Q: The target is a MerR family transcriptional regulator from Gammaproteobacteria.

Target sequence: MTRKMQTVIRGEILEEEVVLTLGELCRVCRLPADELLVMVDEGIIEPLERGPTTQWRFHGASVRRVHRAVQLHRDLGVNWAGAALALELLEEMESLRQRLQRLEGHP

Starting nanobody: QVQLVESGGGLVQAGGSLRLSCAASGFEVEDQTMNWFRRAPGKEREFVAAITKKRGFLFYTDSVQGRFTISRDHAKNTVSLQMNSLRPEDTAVYYCAAYGSGSPGYEHYWGQGTRVTVSA

A model of the two together, with the target as the first chain:
């Protein structure tokens, strides 16, 4: 057990500055490596730098994306490609709504 | 229907090599993420290696990194695991698995397994 990980476990966003290896991400998300590999392959999460899988590092925010993808997969019955698309669309909609709210908030 | 049949297991001396093969039917091996898992006596099944369907990422568990190589052959519709520098702790039943798509609960299709025994 490391001191850095005692603050947040399962389902909560770690600090944006926290950087996780693939193995650490598996442990935090409580998911097997092959599932997370599929999520990277589908673009649900992306490593910070390209390269071999042994060098992969992920932002702590990837934990939230993993949990959202799992939720979509289970709740909607979509495959991982479908979850990836849904996440992209939802994030774009959130961005557009925030822009709209800022524009509407300047009466 | 999906079927996976492993072969190539056997008894080998420590330091030796084996090549496992997995024949797939009912799907193309390039259309699924393909995996090898193993189950040592008295232990839970553990991940060994994967090759992903879209981007072809290769991933290995730490204990086999640099010794094992996963590959696929479209023409034969097979996935292989080349196992070099074998150690007694590699003794296990090895399973080929295809990562199921579209199914809630995230399930694999499994082969029957092939036994590998590494003697000291």
């Amino acid at each position: 057990m490391t001191r850095k990980m005692q603050t947040v476990i399962r389902g909560e966003i770690l600090e944006e500055e926290v950087v996780l290896t693939l193995g650490e991400l598996c442990r935090v998300c409580r998911l097997p490596a092959d599932e997370l590999l599929v999520m990277v392959d589908e673009g649900i999460i992306e490593p910070l730098e390209r390269g071999p899988t042994t060098q992969w590092r992920f932002h702590g925010a990837s934990v939230r994306r993993v949990h959202r993808a799992v939720q979509l997969h289970r709740d909607l019955g979509v495959n991982w490609a479908g979850a990836a698309l849904a996440l992209e669309l939802l994030e774009e909609m959130e961005s557009l709504r925030q822009r709209l709210q800022r524009l509407e908030g300047h009466p | 229907q999906v079927q996976l049949v492993e072969s190539g297991g056997g008894l080998v001396q420590a330091g030796g090599s084996l090549r496992l093969s997995c024949a797939a039917s009912g799907f193309e091996v390039e259309d699924q993420t393909m995996n090898w898992f193993r189950r040592a006596p008295g232990k839970e099944r553990e991940f060994v290696a994967a090759i992903t369907k879209k981007r072809g990422f290769l991933f290995y568990t730490d204990s086999v990194q640099g010794r094992f190589t996963i590959s696929r052959d479209h023409a034969k519709n097979t996935v292989s695991l080349q196992m070099n520098s074998l150690r007694p702790e590699d003794t296990a039943v090895y399973y080929c698995a295809a990562y199921g798509s579209g199914s809630p609960g995230y399930e694999h299709y499994w082969g029957q397994g092939t036994r590998v025994t590494v003697s000291a």

A: All structures and binding outcomes here are computed predictions, not measurements.

Q: What does p.Asn35Thr/p.Thr52Tyr/p.Phe59His do to the nanobody?

A: Predicted affinity decreases sharply. In the parent's CDR2, Thr52 hydrogen-bonds to target Asp41 and Phe59 covers target Leu22, Ala33 and Leu37, while CDR1's Asn35 grazes target Asp34. The design cannot be placed reliably, so crowding by tyrosine and poorer hydrophobic cover by histidine are only possibilities.

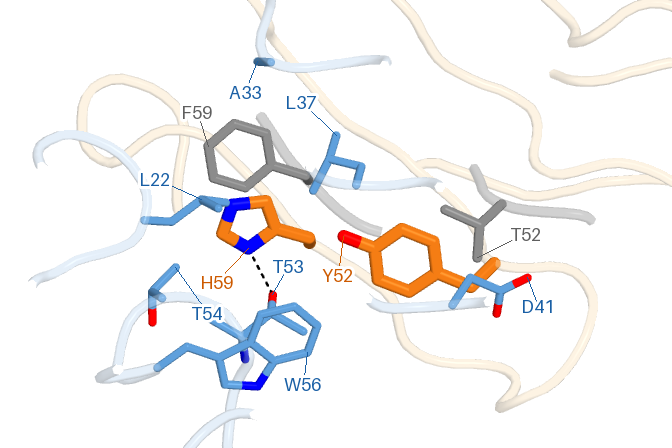
Swaps p.Thr52Tyr/p.Phe59His, with old side chains gray, new ones orange, and target residues including Leu22, Leu37 and Asp41 blue. These views use one predicted model apiece and draw its polar contacts as dashes; the text counts only contacts that most of the models share.

Q: And p.Phe57Leu/p.Gly105Tyr?

A: This design is predicted to bind more weakly. CDR2's Phe57 rests against target Val40, Asp41 and Trp56, whereas CDR3's Gly105 just brushes target His73. Leucine may cover less of that surface than the ring, though no dependable structure shows this.

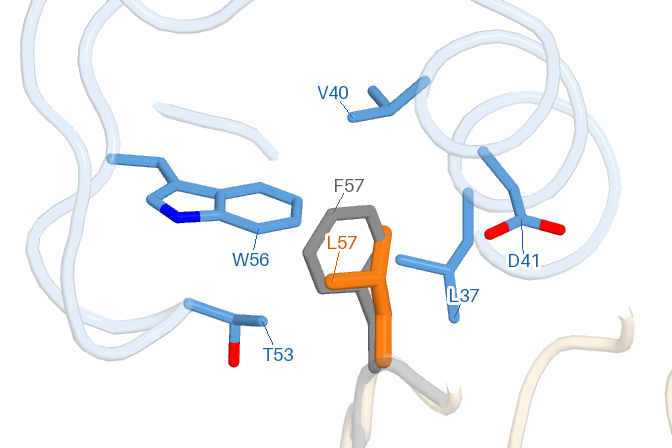
Swap p.Phe57Leu beside target Val40, Asp41 and Trp56.

Q: What about p.Leu58Thr/p.Phe59Tyr?

A: This CDR2 pair is predicted to boost binding, and the design becomes the parent. Position 58 keeps its backbone hydrogen bond to target Thr53. Tyr59 leaves that threonine but still covers target Leu22, Ala33 and Leu37, and binder Asn35 settles against target Asp34. These shifts do not clearly explain the gain.

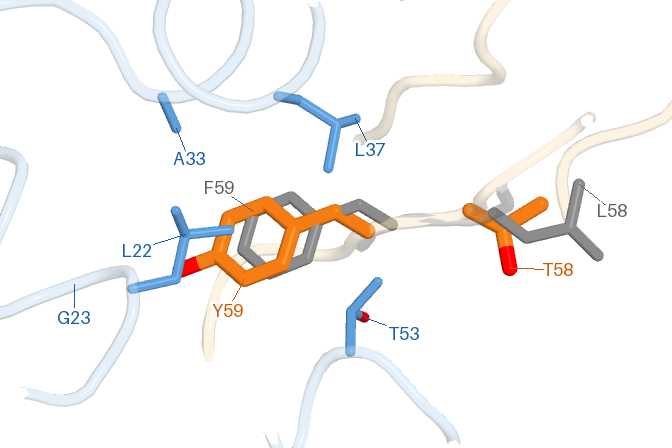
Swaps p.Leu58Thr/p.Phe59Tyr with target Leu22, Ala33, Leu37 and Thr53.

Q: How does p.Lys54Glu/p.Tyr106Arg fare?

A: Predicted affinity decreases. CDR2's Lys54 forms a salt bridge with target Glu42 and a backbone hydrogen bond to target Asp41. Glutamate loses both, plausibly through charge repulsion. In CDR3, Arg106 also gives up tyrosine's contacts with target Asp34 and Glu35.

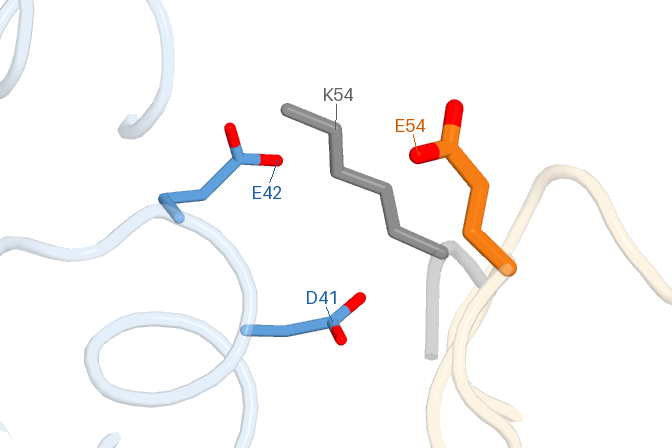
Swap p.Lys54Glu near target Asp41 and Glu42.

Q: What happens with p.Thr33Gln/p.Tyr99Leu?

A: The design is predicted to bind more tightly, and both swaps carry forward. In CDR1, Gln33 trades threonine's packing against target Val38 for a hydrogen bond to the backbone of target Asp34. CDR3's Leu99 loses tyrosine's hydrogen bonds to target Glu35 and Trp80, and binder Lys53 loses its salt bridge to target Glu42. Glutamine's longer reach may outweigh these losses, but neither swap is tested alone.

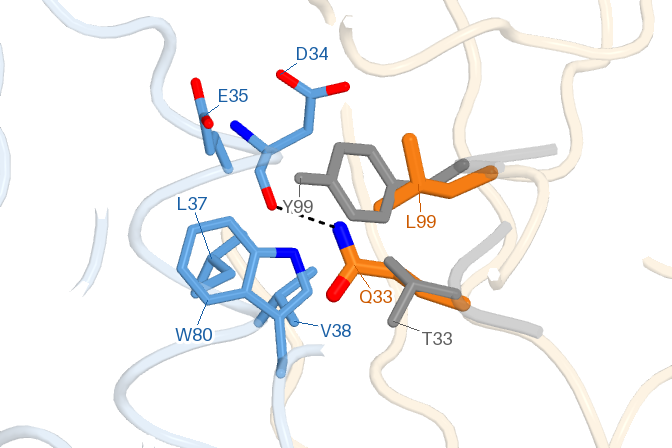
Swaps p.Thr33Gln/p.Tyr99Leu with target Asp34, Glu35, Val38 and Trp80.

Q: And p.Phe57Leu/p.Ser101Phe/p.Gly105Tyr?

A: These are predicted to diminish binding greatly. Leu57 still meets target Asp41 but loses target Val40 and Trp56, suggesting that this patch needs a broad ring. CDR3 offers little in return: Phe101 makes no lasting contact, and Tyr105 only skims target His73 and Arg74.

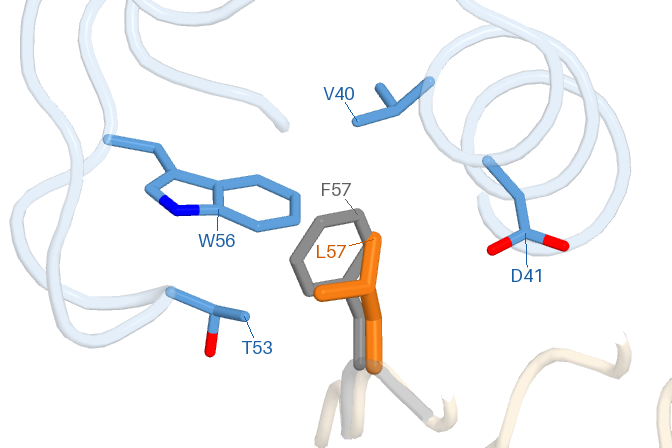
Swap p.Phe57Leu with target Val40, Asp41, Thr53 and Trp56.

Q: What does p.Gln33Thr/p.Thr52Ser/p.Phe57Leu do?

A: Predicted affinity decreases steeply, and no trustworthy complex emerges. All three side chains shrink. Serine keeps a hydroxyl but lacks the methyl that may help Thr52 sit against target Leu37, while the Gln33 hydrogen bond and Phe57 packing are also at risk.

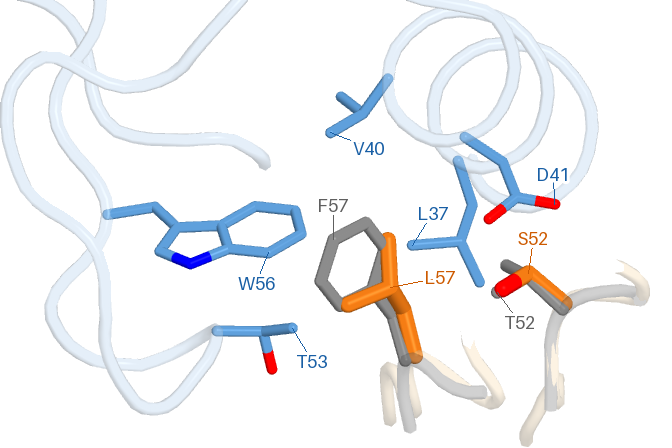
Swaps p.Thr52Ser/p.Phe57Leu near target Leu37, Val40, Asp41 and Trp56.

Q: How about p.Arg55Gly/p.Tyr59Phe/p.Tyr106Ala?

A: It is predicted to bind far more weakly. In CDR2, glycine loses Arg55's salt bridge to target Glu46 and hydrogen bonds to target Val40 and Asp41. Ala106 loses tyrosine's contacts with target Glu35 and Trp80, while Phe59 packs as before. Binder Thr52 also stops hydrogen-bonding to target Asp41, so flexible glycine may loosen the loop.

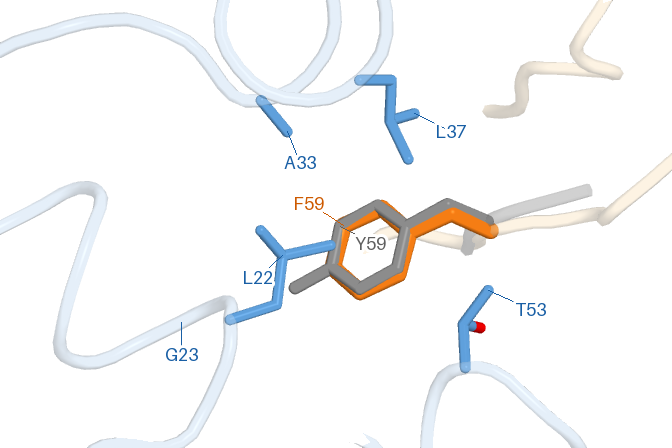
Swap p.Tyr59Phe beside target Leu22, Ala33, Leu37 and Thr53.

Q: And p.Ala50Gln/p.Thr52Val/p.Tyr59Phe?

A: This CDR2 trio is predicted to diminish binding severely, leaving the docking uncertain. Valine resembles Thr52 in shape but has no hydroxyl to offer target Asp41. Glutamine may also be too large where Ala50 lightly touches target Leu37.

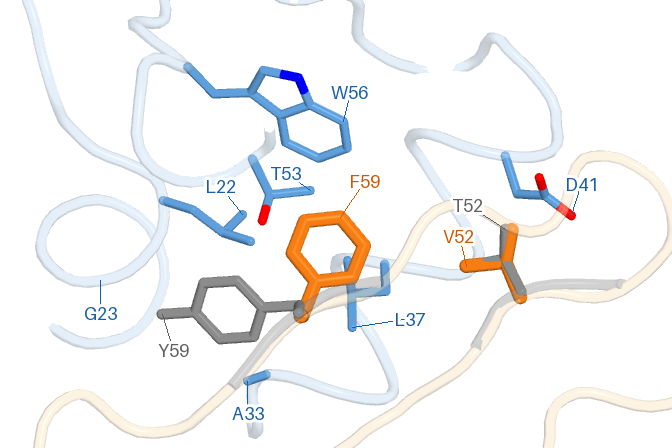
Swaps p.Thr52Val/p.Tyr59Phe laid onto the parent's pose, with target Leu22, Leu37 and Asp41.

Q: What comes of p.Gln33Thr/p.Gly105Tyr?

A: There is a large decrease in predicted affinity. Threonine may be too short for Gln33's bond to the backbone of target Asp34, and tyrosine may distort CDR3 where Gly105 has no stable target contact. Without a reliable structure, both ideas remain tentative.

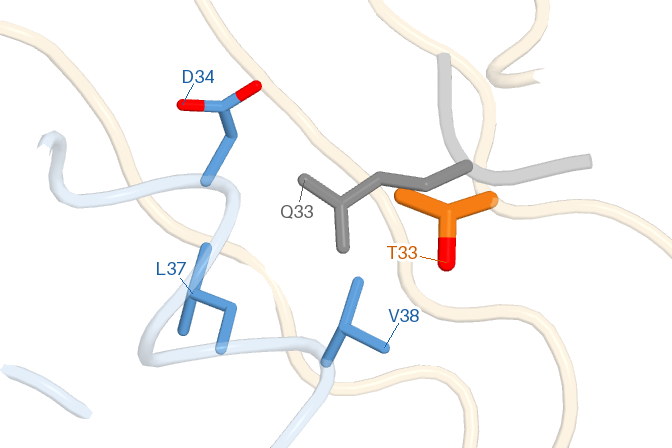
Swap p.Gln33Thr near target Asp34, Leu37 and Val38.

Q: What about p.Gln33Lys/p.Lys54Tyr?

A: The design is predicted to bind much more weakly, and its placement is unresolved. Tyrosine cannot reproduce Lys54's salt bridge to target Glu42. Lys33 adds positive charge near target Asp34, but may not match glutamine's hydrogen-bonding geometry.

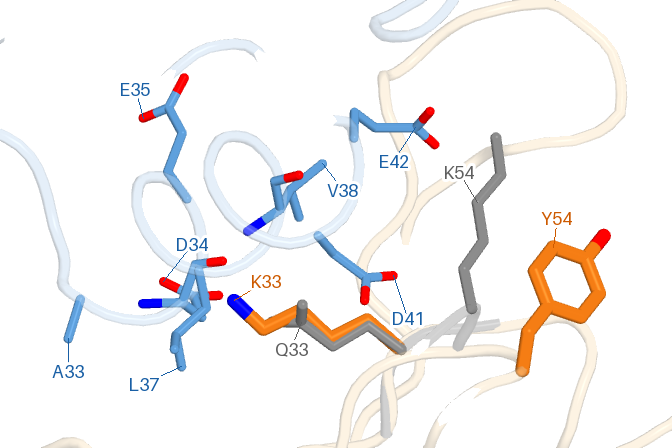
Swaps p.Gln33Lys/p.Lys54Tyr overlaid on the parent's pose, with target Asp34, Asp41 and Glu42.

Q: How does p.Arg55Lys/p.Tyr106Ser fare?

A: Predicted affinity is essentially unchanged, and the parent stays. Lys55 retains the backbone hydrogen bond to target Asp41 but loses the links to target Val40 and Glu46. Ser106 no longer reaches target Glu35 or Trp80. Those lost contacts therefore seem dispensable here.

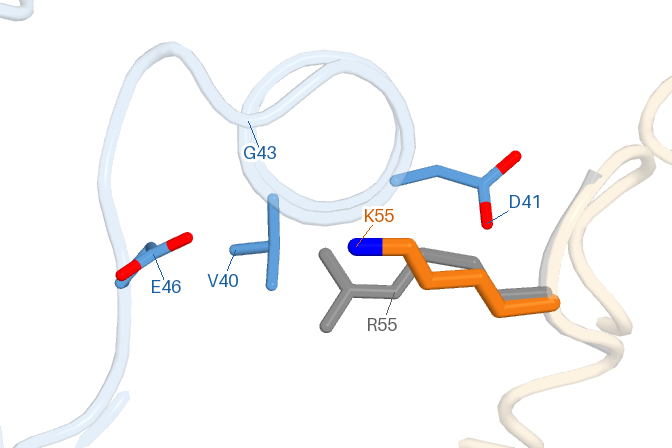
Swap p.Arg55Lys with target Val40, Asp41 and Glu46.

Q: And p.Leu99Arg/p.Ser101Phe/p.Gly102Asp?

A: Predicted affinity increases, making this the parent. In CDR3, Leu99 hardly reaches target Val38, whereas Arg99 lies against it and forms salt bridges with target Asp34 and Glu35. Asp102 hydrogen-bonds to target Asn79, and Phe101 has no steady partner. Charge pairing with the acidic helix plausibly helps, although binder Glu107 now sits near the like-charged target Glu35.

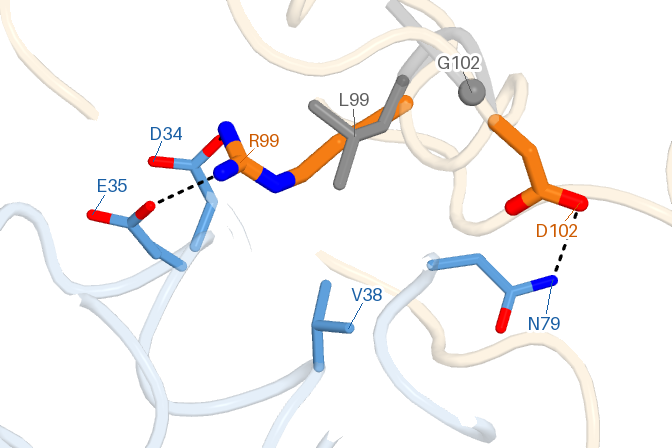
Swaps p.Leu99Arg/p.Gly102Asp with target Asp34, Glu35, Val38 and Asn79.

Q: What does p.Gln33Val/p.Arg99His do?

A: The pair is predicted to diminish binding greatly. No convincing complex is modelled, but valine's side chain cannot hydrogen-bond to target Asp34. Histidine, shorter and mostly neutral, is unlikely to preserve Arg99's salt bridges.

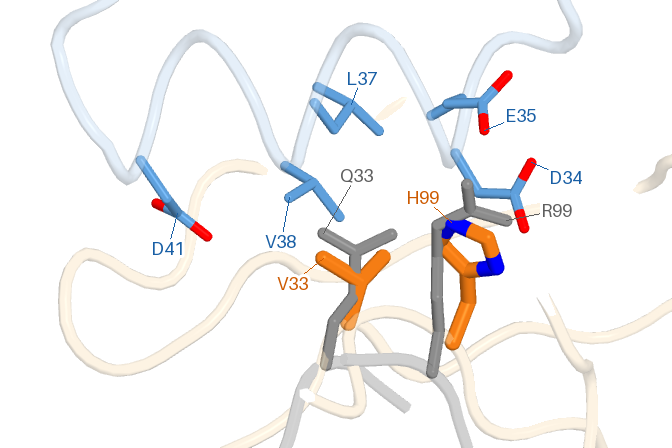
Swaps p.Gln33Val/p.Arg99His near target Asp34, Glu35 and Val38.

Q: How about p.Phe57Arg/p.Arg99Ser?

A: Predicted affinity decreases sharply, with no well-defined binding arrangement. Arg57 would bring charge to the hydrophobic target Val40 and Trp56, while Ser99 removes the charge facing target Asp34 and Glu35. Either could contribute.

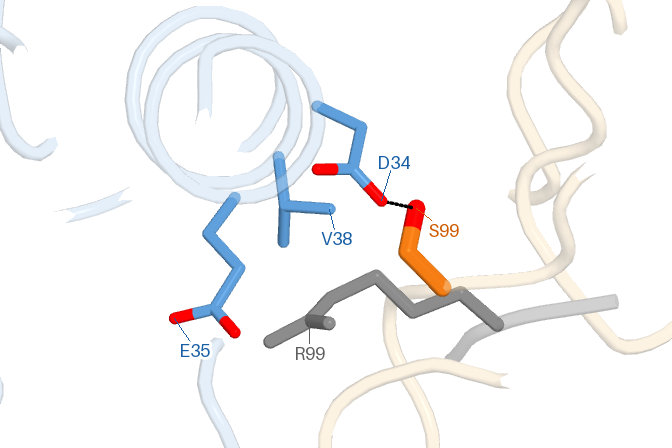
Swap p.Arg99Ser beside target Asp34, Glu35 and Val38.

Q: And p.Gln33His/p.Arg55Trp?

A: This design is predicted to bind more weakly. His33 leans on target Val38 and Asp41 instead of hydrogen-bonding to target Asp34. Trp55 keeps the backbone bond to target Asp41 but loses target Val40 and Glu46. Since Lys55 loses those too without evident cost, tryptophan's bulk, its neutrality or the swap at 33 may matter more.

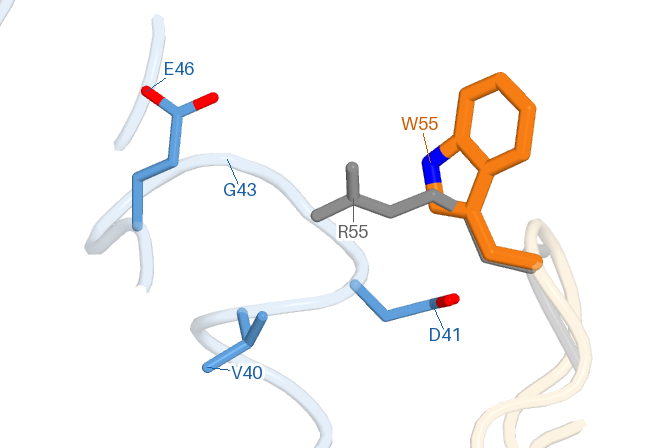
Swap p.Arg55Trp with target Val40, Asp41 and Glu46.

Q: Which design is best overall?

A: The one carrying p.Thr33Gln/p.Leu58Thr/p.Phe59Tyr/p.Tyr99Arg/p.Ser101Phe/p.Gly102Asp, which is predicted to bind far more tightly than the starting nanobody.

Final sequence: QVQLVESGGGLVQAGGSLRLSCAASGFEVEDQQMNWFRRAPGKEREFVAAITKKRGFTYYTDSVQGRFTISRDHAKNTVSLQMNSLRPEDTAVYYCAARGFDSPGYEHYWGQGTRVTVSA

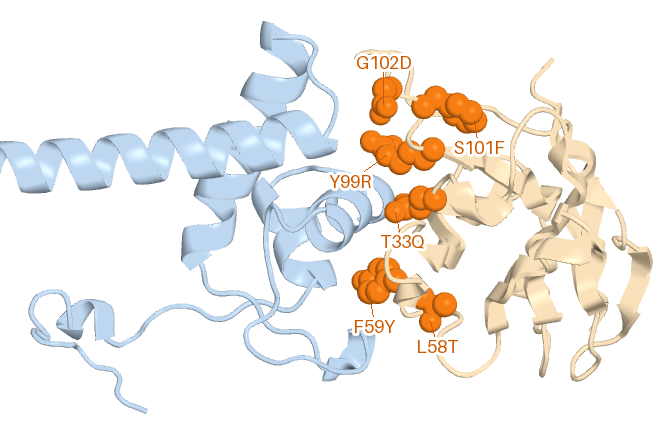
The whole final complex, with the target pale blue, the binder pale orange and side chains that differ from the start as orange spheres.

Q: What does this target want from a binder?

A: The predictions favor positive charges and hydrogen-bond donors along its acidic helix: binder Arg99 facing target Asp34 and Glu35, Lys54 facing target Glu42, Gln33 reaching the backbone of target Asp34, and a compact Thr52 at target Asp41. They also favor aromatic cover, with binder Phe57 on target Val40 and Trp56, and Tyr59 on target Leu22, Ala33 and Leu37. Binder position 55 accepts arginine or lysine, and Asp102 adds a polar link to target Asn79.

They disfavor designs that replace binder Gln33 or Thr52, remove the ring at 57, put tyrosine at 105, or lose positive charge at 54, 55 or 99. Because the swaps always come in groups, each single-position preference is an inference.